The target was a ribosomal protein from Staphylococcus gallinarum.

Its sequence: MNKDQIINFLGLAMRAGKVKTGESVILNDLKKNKLKFVIVASDASENTTKVIKNKCDSNRVPMRIFASRVELGQALGKSERVNIGIYRSRFC

The starting minibinder: MTKKEFKKIFKKLIKQMDKSLKELEELRKKGEGSEEYERALEKFIKTFELLIELYQEFQEEEEEEEE

Predicted complex (target, then binder):
């Protein structure tokens, strides 16, 4: 299924060192222009989604809603995750 | 955009992702710190964002139910 393939690609990005999770880490790194985009789980709370969206908007970083918190956690080999930062290449 | 058009574009992006993965695997053997590897990784991440954006805009059902 297409969703499963996207989730697999997330796991590969994690192994390449281009993924971090955690609201504090992501909010901090957004200010440093390190992020290409942010994924927020579709079942994240309204408050979590709003906080992340506002910070992404302020720093002109796209926010994408994708998958459930369980699916995101499984892709990273971790427990449930509601927010995921996807990082830029150093040379771009 | 129709459901069929979304599916065609989505499949094309999946193929691009698979190609990018093969390139990354070959370049990893030569060294993960190389400029070539980082550029290939950037292409992978750019395509990955487009794929998620398209999926988000087109809320495709994971399974089709028969009536």
């Amino acid at each position: 299924m297409n969703k499963d393939q996207i989730i697999n690609f997330l796991g590969l990005a994690m192994r390449a060192g281009k993924v971090k999770t955690g609201e504090s880490v992501i909010l901090n790194d957004l200010k440093k222009n390190k992020l290409k985009f942010v994924i927020v789980a579709s079942d994240a709370s309204e408050n979590t989604t709003k906080v992340i969206k506002n910070k992404c908007d302020s720093n002109r970083v796209p926010m994408r809603i994708f998958a459930s918190r369980v699916e995101l956690g499984q892709a990273l080999g971790k427990s449930e995750r509601v927010n995921i930062g996807i990082y830029r290449s150093r040379f771009c | 955009m129709t459901k069929k058009e979304f599916k065609k574009i989505f499949k094309k992006l999946i193929k691009q992702m698979d190609k990018s993965l093969k390139e990354l695997e070959e370049l990893r053997k030569k060294g993960e710190g190389s400029e070539e590897y980082e550029r290939a990784l950037e292409k992978f991440i750019k395509t990955f964002e487009l794929l998620i954006e398209l999926y988000q805009e087109f809320q495709e059902e994971e399974e089709e139910e028969e009536e």

All structures and changes in binding were predicted by computer, and none was measured in the lab.

The first design changed binder Ile14 to Ala and Glu35 to Tyr, and predicted engagement of the target intensified. On the binder's first helix, Ile14 had rested against target Gln5, whereas alanine only grazed Gln5 and Phe9. On the second helix, Glu35 had lacked a steady partner, and tyrosine now lay against target Phe91. That aromatic pairing may have helped, though the mutations were not tested separately. This design became the incumbent, the base for further changes.

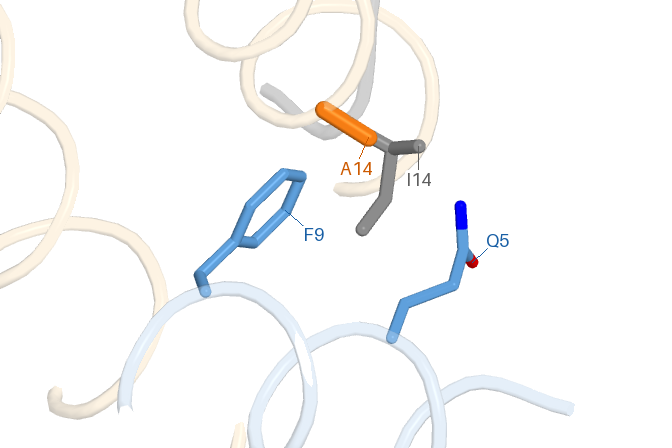
Binder Ile14 to Ala beside target Gln5 and Phe9, with the old side chain gray, the new one orange and target residues blue. Only one of the repeated predictions is pictured each time, with dashes for its possible hydrogen bonds; the text follows the consensus of the predictions, so the two can differ.

Next came binder Tyr37 to Phe, Leu41 to Phe and Glu49 to Ala. According to the prediction, this design bound far worse than the incumbent. Ala49 still touched target Phe37 but could not make glutamate's salt bridges to Lys36 and Arg64. The bulkier Phe41 kept target Lys18 and lost Ala16, while the binder's new Phe37 hardly reached Lys18. Binder Tyr35 also left target Phe91, so the damage may have had several sources.

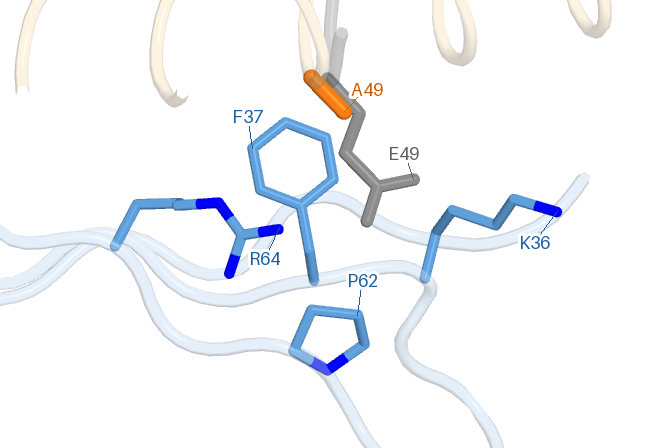
Binder Glu49 to Ala, with target Lys36, Phe37, Pro62 and Arg64.

For binder Ala14 to Leu, Tyr35 to Leu and Glu38 to Gln, the computed verdict was that binding worsened. Leu14 fitted against target Gln5 and Phe9, but Leu35 lost hold of Phe91. Binder Glu38 had made a salt bridge to target Lys18, hydrogen bonded to Ser89 and leaned on Phe91; glutamine merely brushed Ser89. Losses along this target loop probably outweighed the added packing.

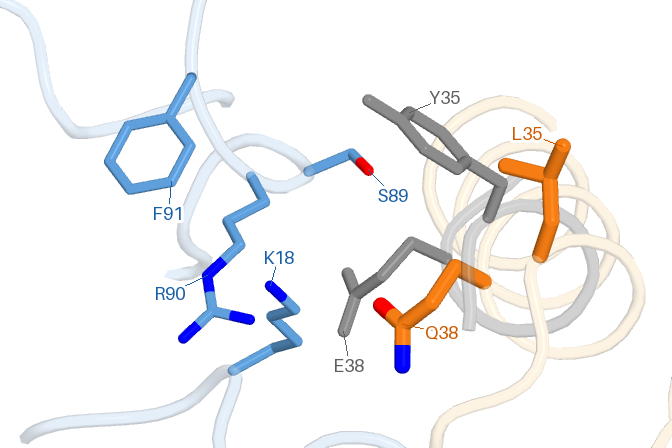
Binder Glu38 to Gln and Tyr35 to Leu, with target Lys18, Ser89, Arg90 and Phe91.

Applied to the incumbent, Met1 to Pro and Lys12 to Ala disfavored predicted binding. Neither position had a lasting contact with the target, before or after. Nearby, binder Phe6 lost target Asn2 and binder Phe10 lost target Gln5. The first helix may have been disturbed indirectly, but the contacts did not show how.

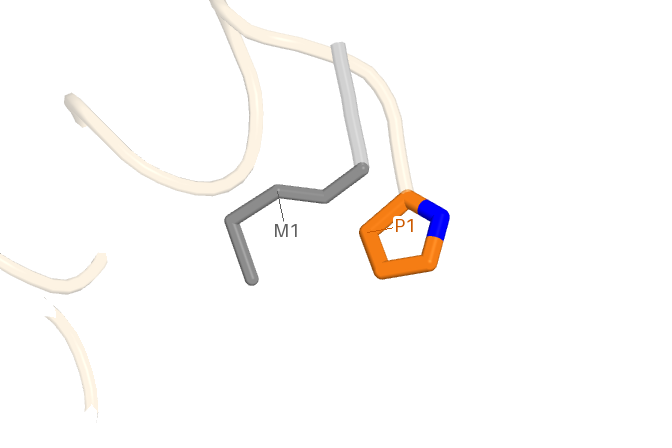
Binder Met1 to Pro, with no target residue close enough to draw.

With binder Leu21 to Ala, Glu26 to Lys and Phe48 to Leu, modelled binding moved in no clear direction. Ala21 retained only a trace of the contact with target Leu12, and position 26 stayed out of the interface. Leu48 held on to target Phe9 and Leu10 but not Phe37. A smaller hydrophobic side chain seemed tolerable in this greasy patch, but the incumbent stayed.

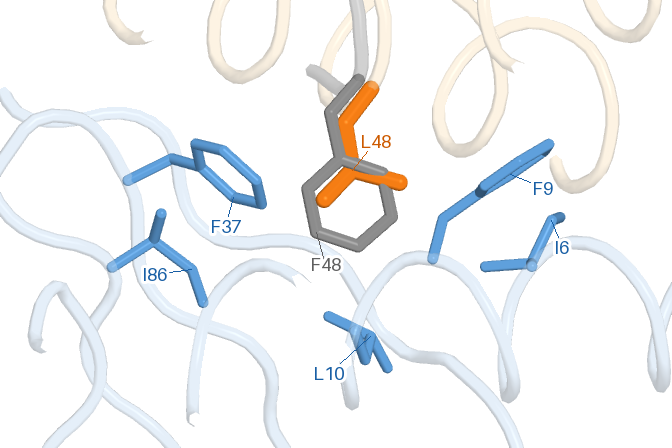
Binder Phe48 to Leu among target Ile6, Phe9, Leu10, Phe37 and Ile86.

After binder Tyr35 to Trp and Glu38 to Arg, predicted engagement persisted about unchanged. Tryptophan met target Phe91 as tyrosine had. Arginine gave up the salt bridge to target Lys18, yet kept a backbone hydrogen bond to Ser89 and contact with Phe91. This suggested that a negative charge at position 38 was dispensable while the loop remained held. Neither mutation was kept.

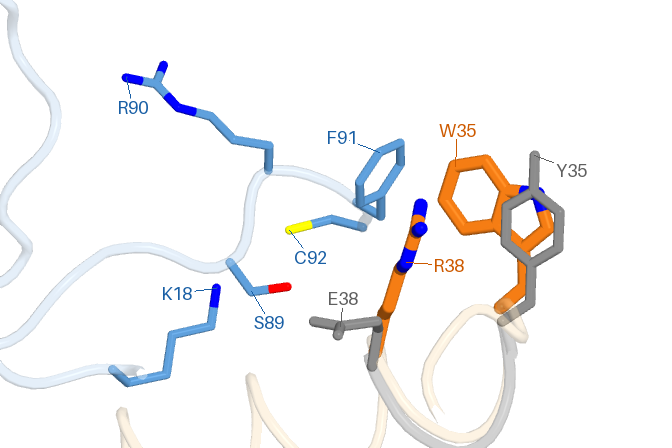
Binder Glu38 to Arg and Tyr35 to Trp, with target Lys18 and Ser89 through Cys92.

The next design combined binder Glu42 to Asp, Glu49 to Asn and Ile52 to Thr, and was predicted to bind better than the incumbent. Asn49 stayed on target Phe37 without the salt bridges to Lys36 and Arg64. Asp42 now paired with target Lys36, leaving Ser89 and Cys92. Thr52 traded isoleucine's broad packing for a hydrogen bond to target Arg64 and contact with Phe66. Shorter polar side chains may have suited this basic edge of the site.

The binder also shifted, bringing its Leu21, Arg28 and Tyr37 against target Ala13, Ala16 and Arg90, respectively, while its Tyr35 left Phe91 and its Glu38 lost the hydrogen bonds to Ser89. All three mutations were carried forward.

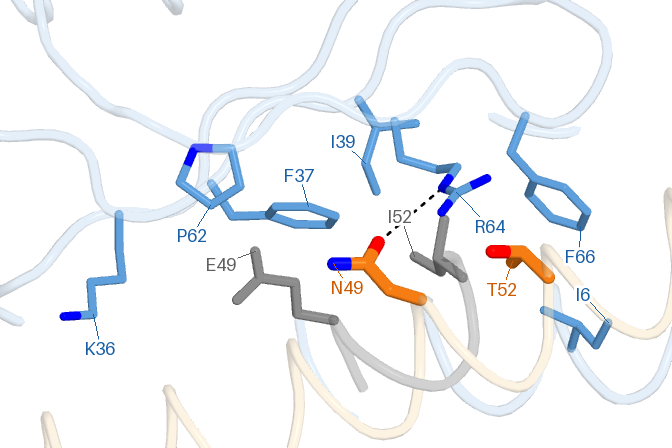
Binder Ile52 to Thr and Glu49 to Asn, with target residues including Lys36, Phe37, Arg64 and Phe66.

The verdict on binder Phe10 to Leu, Met17 to Ile and Leu21 to Tyr was that predicted binding worsened greatly. In the incumbent, Phe10 had covered target Asn2 and Ile6, Met17 had met Phe9, and Leu21 had nestled among Phe9, Leu12 and Ala13. The new design could not be placed reliably, so crowding by tyrosine against this target helix remained only a guess.

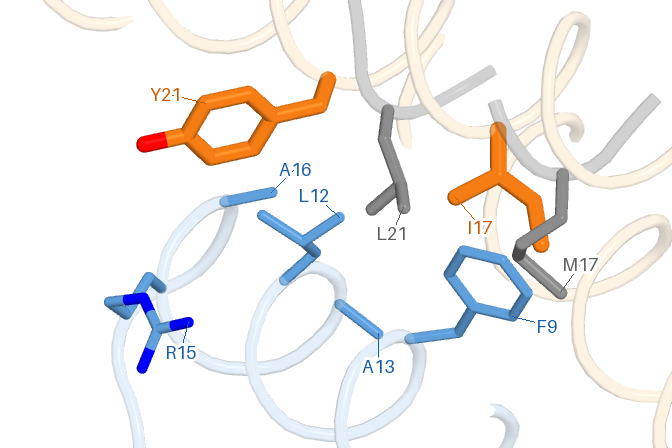
Binder Leu21 to Tyr and Met17 to Ile, with target Phe9, Leu12, Ala13, Arg15 and Ala16.

Introduced into the incumbent, Leu21 to Ala, Ile45 to Leu and Asn49 to Asp worked against modelled binding. Alanine surrendered most of leucine's packing, and Leu45 kept target Lys36 but lost Phe37. Asp49 restored a salt bridge to target Arg64, and the binder moved, gaining contacts with Arg90 and Phe91. Those gains apparently did not make up for the thinner hydrophobic packing.

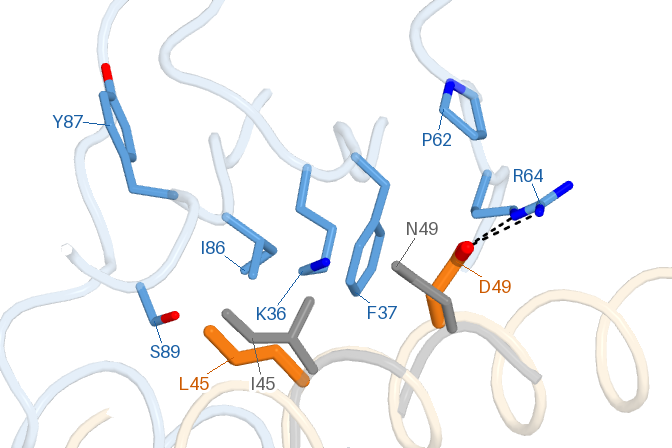
Binder Ile45 to Leu and Asn49 to Asp near target Lys36, Phe37 and Arg64, with the old binder laid onto the new pose.

With binder Asp18 to Ala, Ile45 to Leu and Gln56 to Tyr, the direction of predicted binding was steeply downward. Positions 18 and 45 kept their partners. Gln56 had hydrogen bonded to the backbone of target Ile65; tyrosine bonded to that of Ala67 instead and lay on Phe66. Binder Asn49 lost target Phe37 and binder Leu51 lost Phe9, but new hydrogen bonds appeared elsewhere, and the contacts did not readily explain so large a drop.

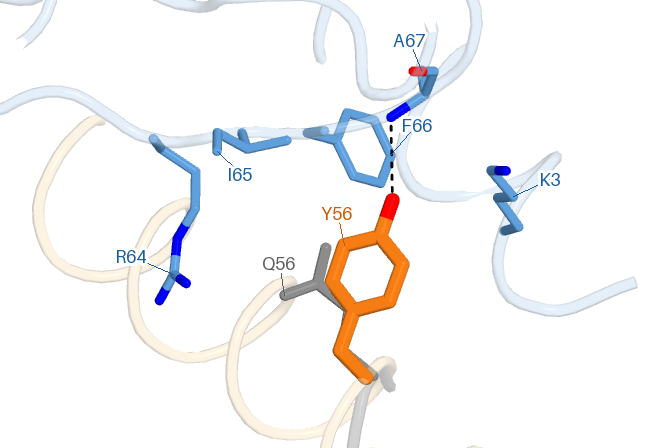
Binder Gln56 to Tyr, with target Lys3 and Arg64 through Ala67.

Following binder Leu24 to Asn, Arg28 to Ile and Glu38 to His, computed engagement waned sharply. Leu24 had skimmed target Ala16, Arg28 had rested on it, and Glu38 had formed salt bridges with target Lys36 and Arg88. A mostly neutral histidine would be a poor substitute in those pairs, but no trustworthy arrangement emerged to check that idea.

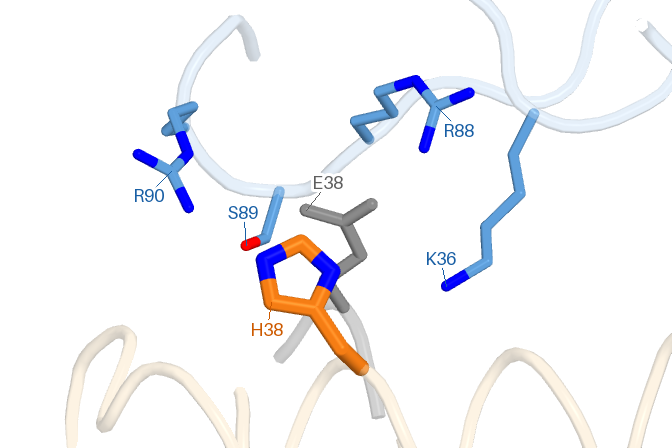
Binder Glu38 to His, with target Lys36, Arg88, Ser89 and Arg90.

A design with binder Leu24 to Glu and Arg28 to Glu bound far worse than the incumbent, according to the prediction. Glu24 found no stable partner, and Glu28 scarcely reached target Ala16. Binder Tyr37 also lost target Arg90, and binder Leu51 lost Phe9. Carboxylates were plausibly poor neighbors for a small nonpolar residue like Ala16, despite the basic target residues around it.

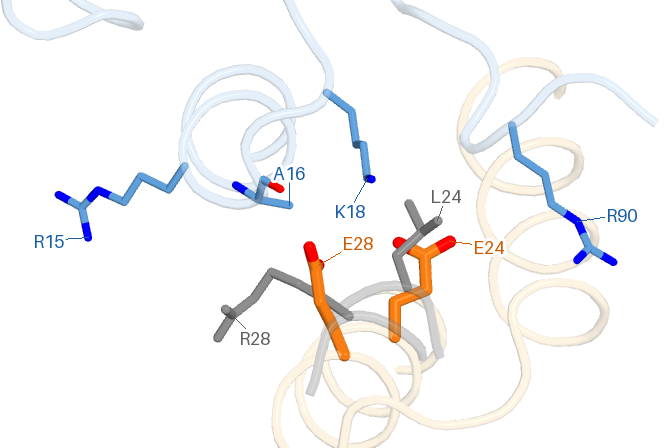
Binder Arg28 to Glu and Leu24 to Glu, with target Arg15, Ala16, Lys18 and Arg90.

For binder Arg28 to Gln, Phe44 to Tyr and Phe48 to Lys, the modelled verdict was much weaker binding. No dependable complex was obtained. Arg28 had touched target Ala16, Phe44 had covered Leu10 and Ala13, and Phe48 had sat among target Ile6, Leu10, Phe37, Ile39 and Phe66. Burying lysine's charge where leucine had been tolerated was a likely cost, although the other mutations may have contributed.

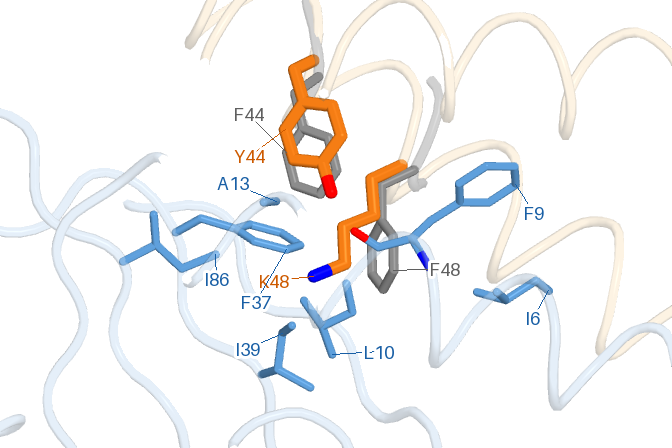
Binder Phe48 to Lys and Phe44 to Tyr, laid onto the earlier pose, near target Ile6, Phe9, Leu10, Ala13 and Phe37.

Applied to the incumbent, Phe6 to Tyr, Glu53 to Ser and Glu67 to Gln favored predicted binding. Tyr6 preserved the ring's contact with target Asn2 and added a hydrogen bond to it, as a hydroxyl beside an amide can. Position 53 still only grazed target Arg64, and position 67 remained free of the target. The hydrogen bond was the most visible explanation, though it was not isolated, and all three mutations entered the incumbent.

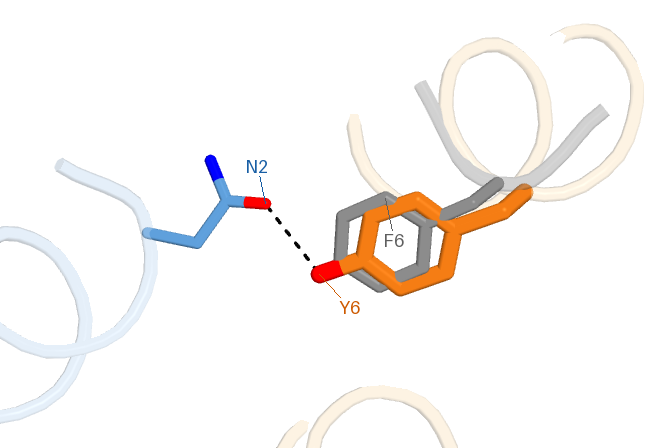
Binder Phe6 to Tyr beside target Asn2.

Binder Ala14 to Glu and Phe44 to His sent computed binding sharply downward. Position 14 moved from target Phe9 to Gln5, and position 44 from target Ala13 to Phe9. The binder shifted, its Tyr6 and Phe10 both lost target Asn2, and its Arg28 approached the like charge of target Arg15. Polar replacements probably suited this largely nonpolar face of the target helix poorly.

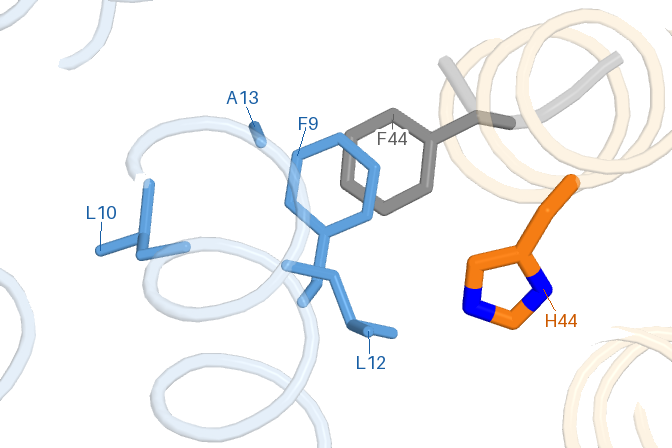
Binder Phe44 to His, with target Phe9, Leu10, Leu12 and Ala13.

With binder Ala14 to Val, Leu21 to Arg and Leu51 to Tyr, expected engagement waned severely. All three original residues had touched target Phe9, with Leu21 also on Leu12 and Ala13, and Leu51 on Ile6. Each replacement was larger and one was charged, so they may have overfilled the space around Phe9. The binder's placement was too uncertain to tell.

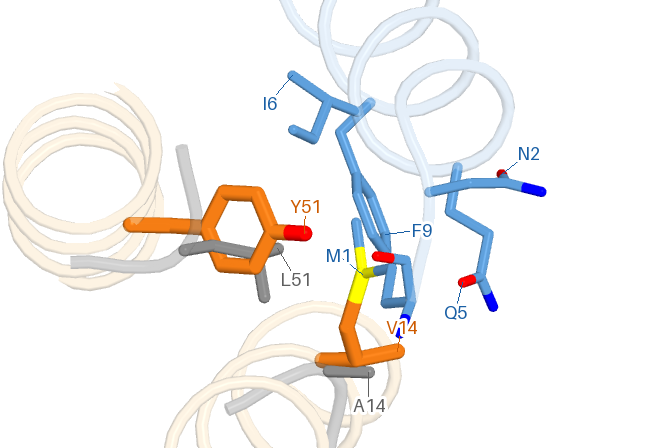
Binder Leu51 to Tyr and Ala14 to Val, with target Met1, Asn2, Gln5, Ile6 and Phe9.

Then came binder Leu21 to Ala, Lys46 to Thr and Ser53 to Lys, which by the prediction bound better than the incumbent. Ala21 kept only a light touch on target Leu12, Thr46 brushed Lys36, and Lys53 lay along Arg64 despite their like charges. The binder resettled: its Gly33 and Glu38 hydrogen bonded to target Arg90 and its Tyr35 regained Phe91, while its Arg28 loosened from Ala16 and its Glu38 left Lys36. Ala21 had already appeared in a neutral design and a poorer one, so the benefit seemed to depend on context. All three mutations were kept.

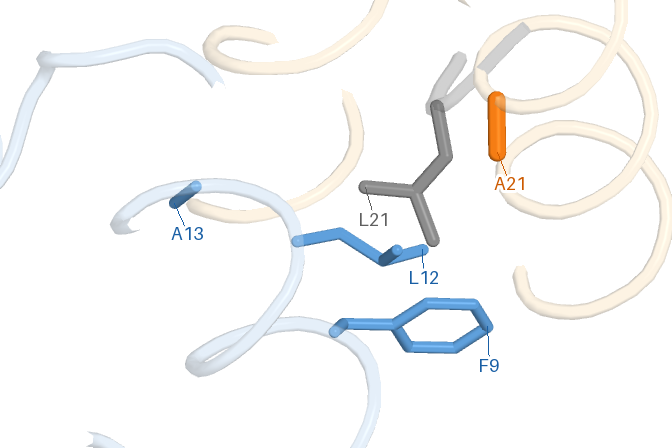
Binder Leu21 to Ala, with target Phe9, Leu12 and Ala13.

The computed verdict on binder Glu25 to Arg and Tyr35 to Val was that binding worsened greatly. Position 25, previously uninvolved, just reached target Leu12 and Ala16, while valine lost Phe91. The binder moved, and its Gly33 and Glu38 released target Arg90, with Glu38 turning to Lys36 and Ser89. Like leucine before it, valine appeared unable to stand in for an aromatic ring.

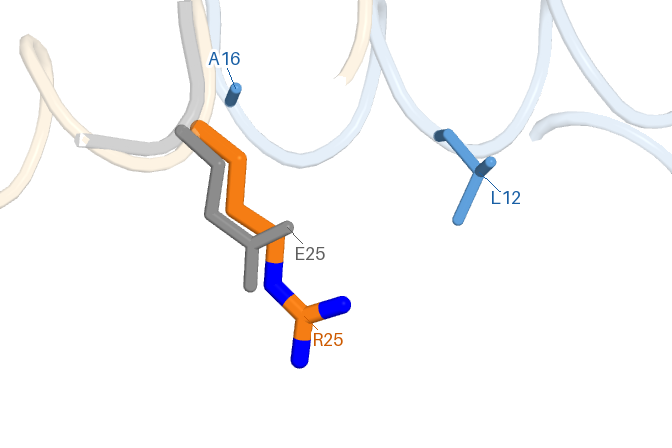
Binder Glu25 to Arg near target Leu12 and Ala16, with the old binder laid onto the new pose.

Made in the incumbent, Tyr6 to Val, Arg28 to Tyr and Glu38 to Gln strongly disfavored predicted binding. Valine lost both the packing and the hydrogen bond with target Asn2. In a shifted pose, Tyr28 reached target Arg90, but Gln38 left Arg90 and Phe91 to bond with the backbone of Arg88. Binder Gly33 and Tyr35 lost their holds on that loop too, suggesting that both ends of the interface had loosened.

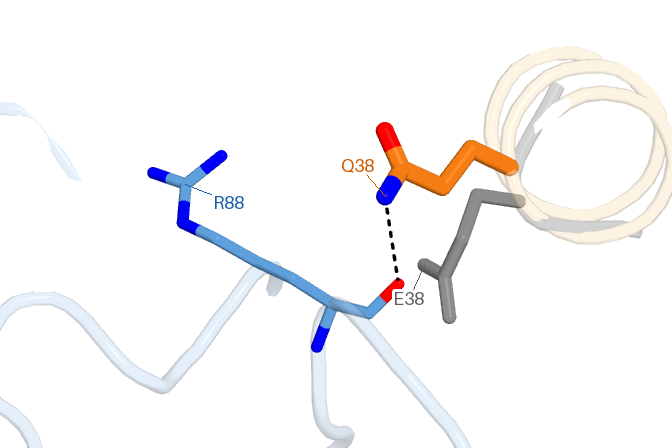
Binder Glu38 to Gln near target Arg88, with the old binder laid onto the new pose.

The best design overall therefore carried Phe6 to Tyr, Ile14 to Ala, Leu21 to Ala, Glu35 to Tyr, Glu42 to Asp, Lys46 to Thr, Glu49 to Asn, Ile52 to Thr, Glu53 to Lys and Glu67 to Gln. It was predicted to bind far better than the start, with a confidently modelled interface.

Its sequence: MTKKEYKKIFKKLAKQMDKSAKELEELRKKGEGSYEYERALDKFITTFNLLTKLYQEFQEEEEEEEQ

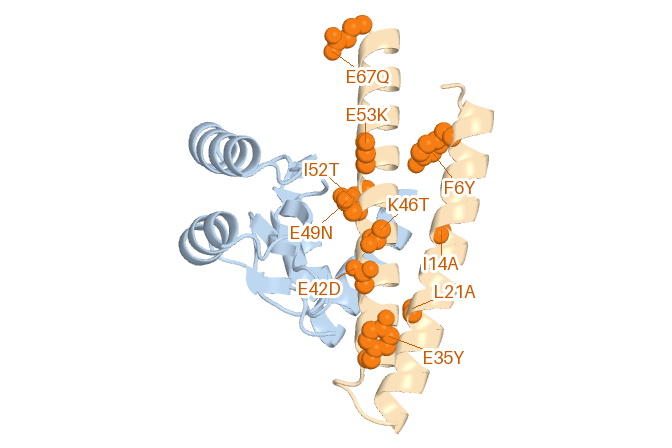
The whole final complex, with the target pale blue, the binder pale orange and side chains that differ from the start as orange spheres.

What did this target want from a binder? Because mutations always came in groups, the preferences at single positions were inferences. At the center, the predictions favored nonpolar binder residues: Phe10, Ala14, Met17 and Leu51 around target Ile6 and Phe9, and Phe44, Ile45 and Phe48 extending over target Leu10, Ala13, Phe37 and Ile86. Position 14 did best small, position 21 accepted leucine or alanine, and position 48 tolerated leucine.

At the rim, they favored hydrogen bonds, from binder Tyr6 to target Asn2, from Asn49 and Thr52 to target Arg64, and from Gln56 to the backbone of target Ile65. The target's Arg90 and Phe91 were best served by an aromatic ring at binder position 35, supported by Gly33 and Glu38.

The predictions argued against polar or charged replacements at binder positions 44 and 48, added bulk at 14, 21 and 51, and aliphatic residues at 35. Designs that replaced Leu24, Arg28 or Ile45, or put glutamine or histidine at 38, also always fell behind. What they favored overall was a snug hydrophobic center, edged with hydrogen bonds and held by a tyrosine at each end.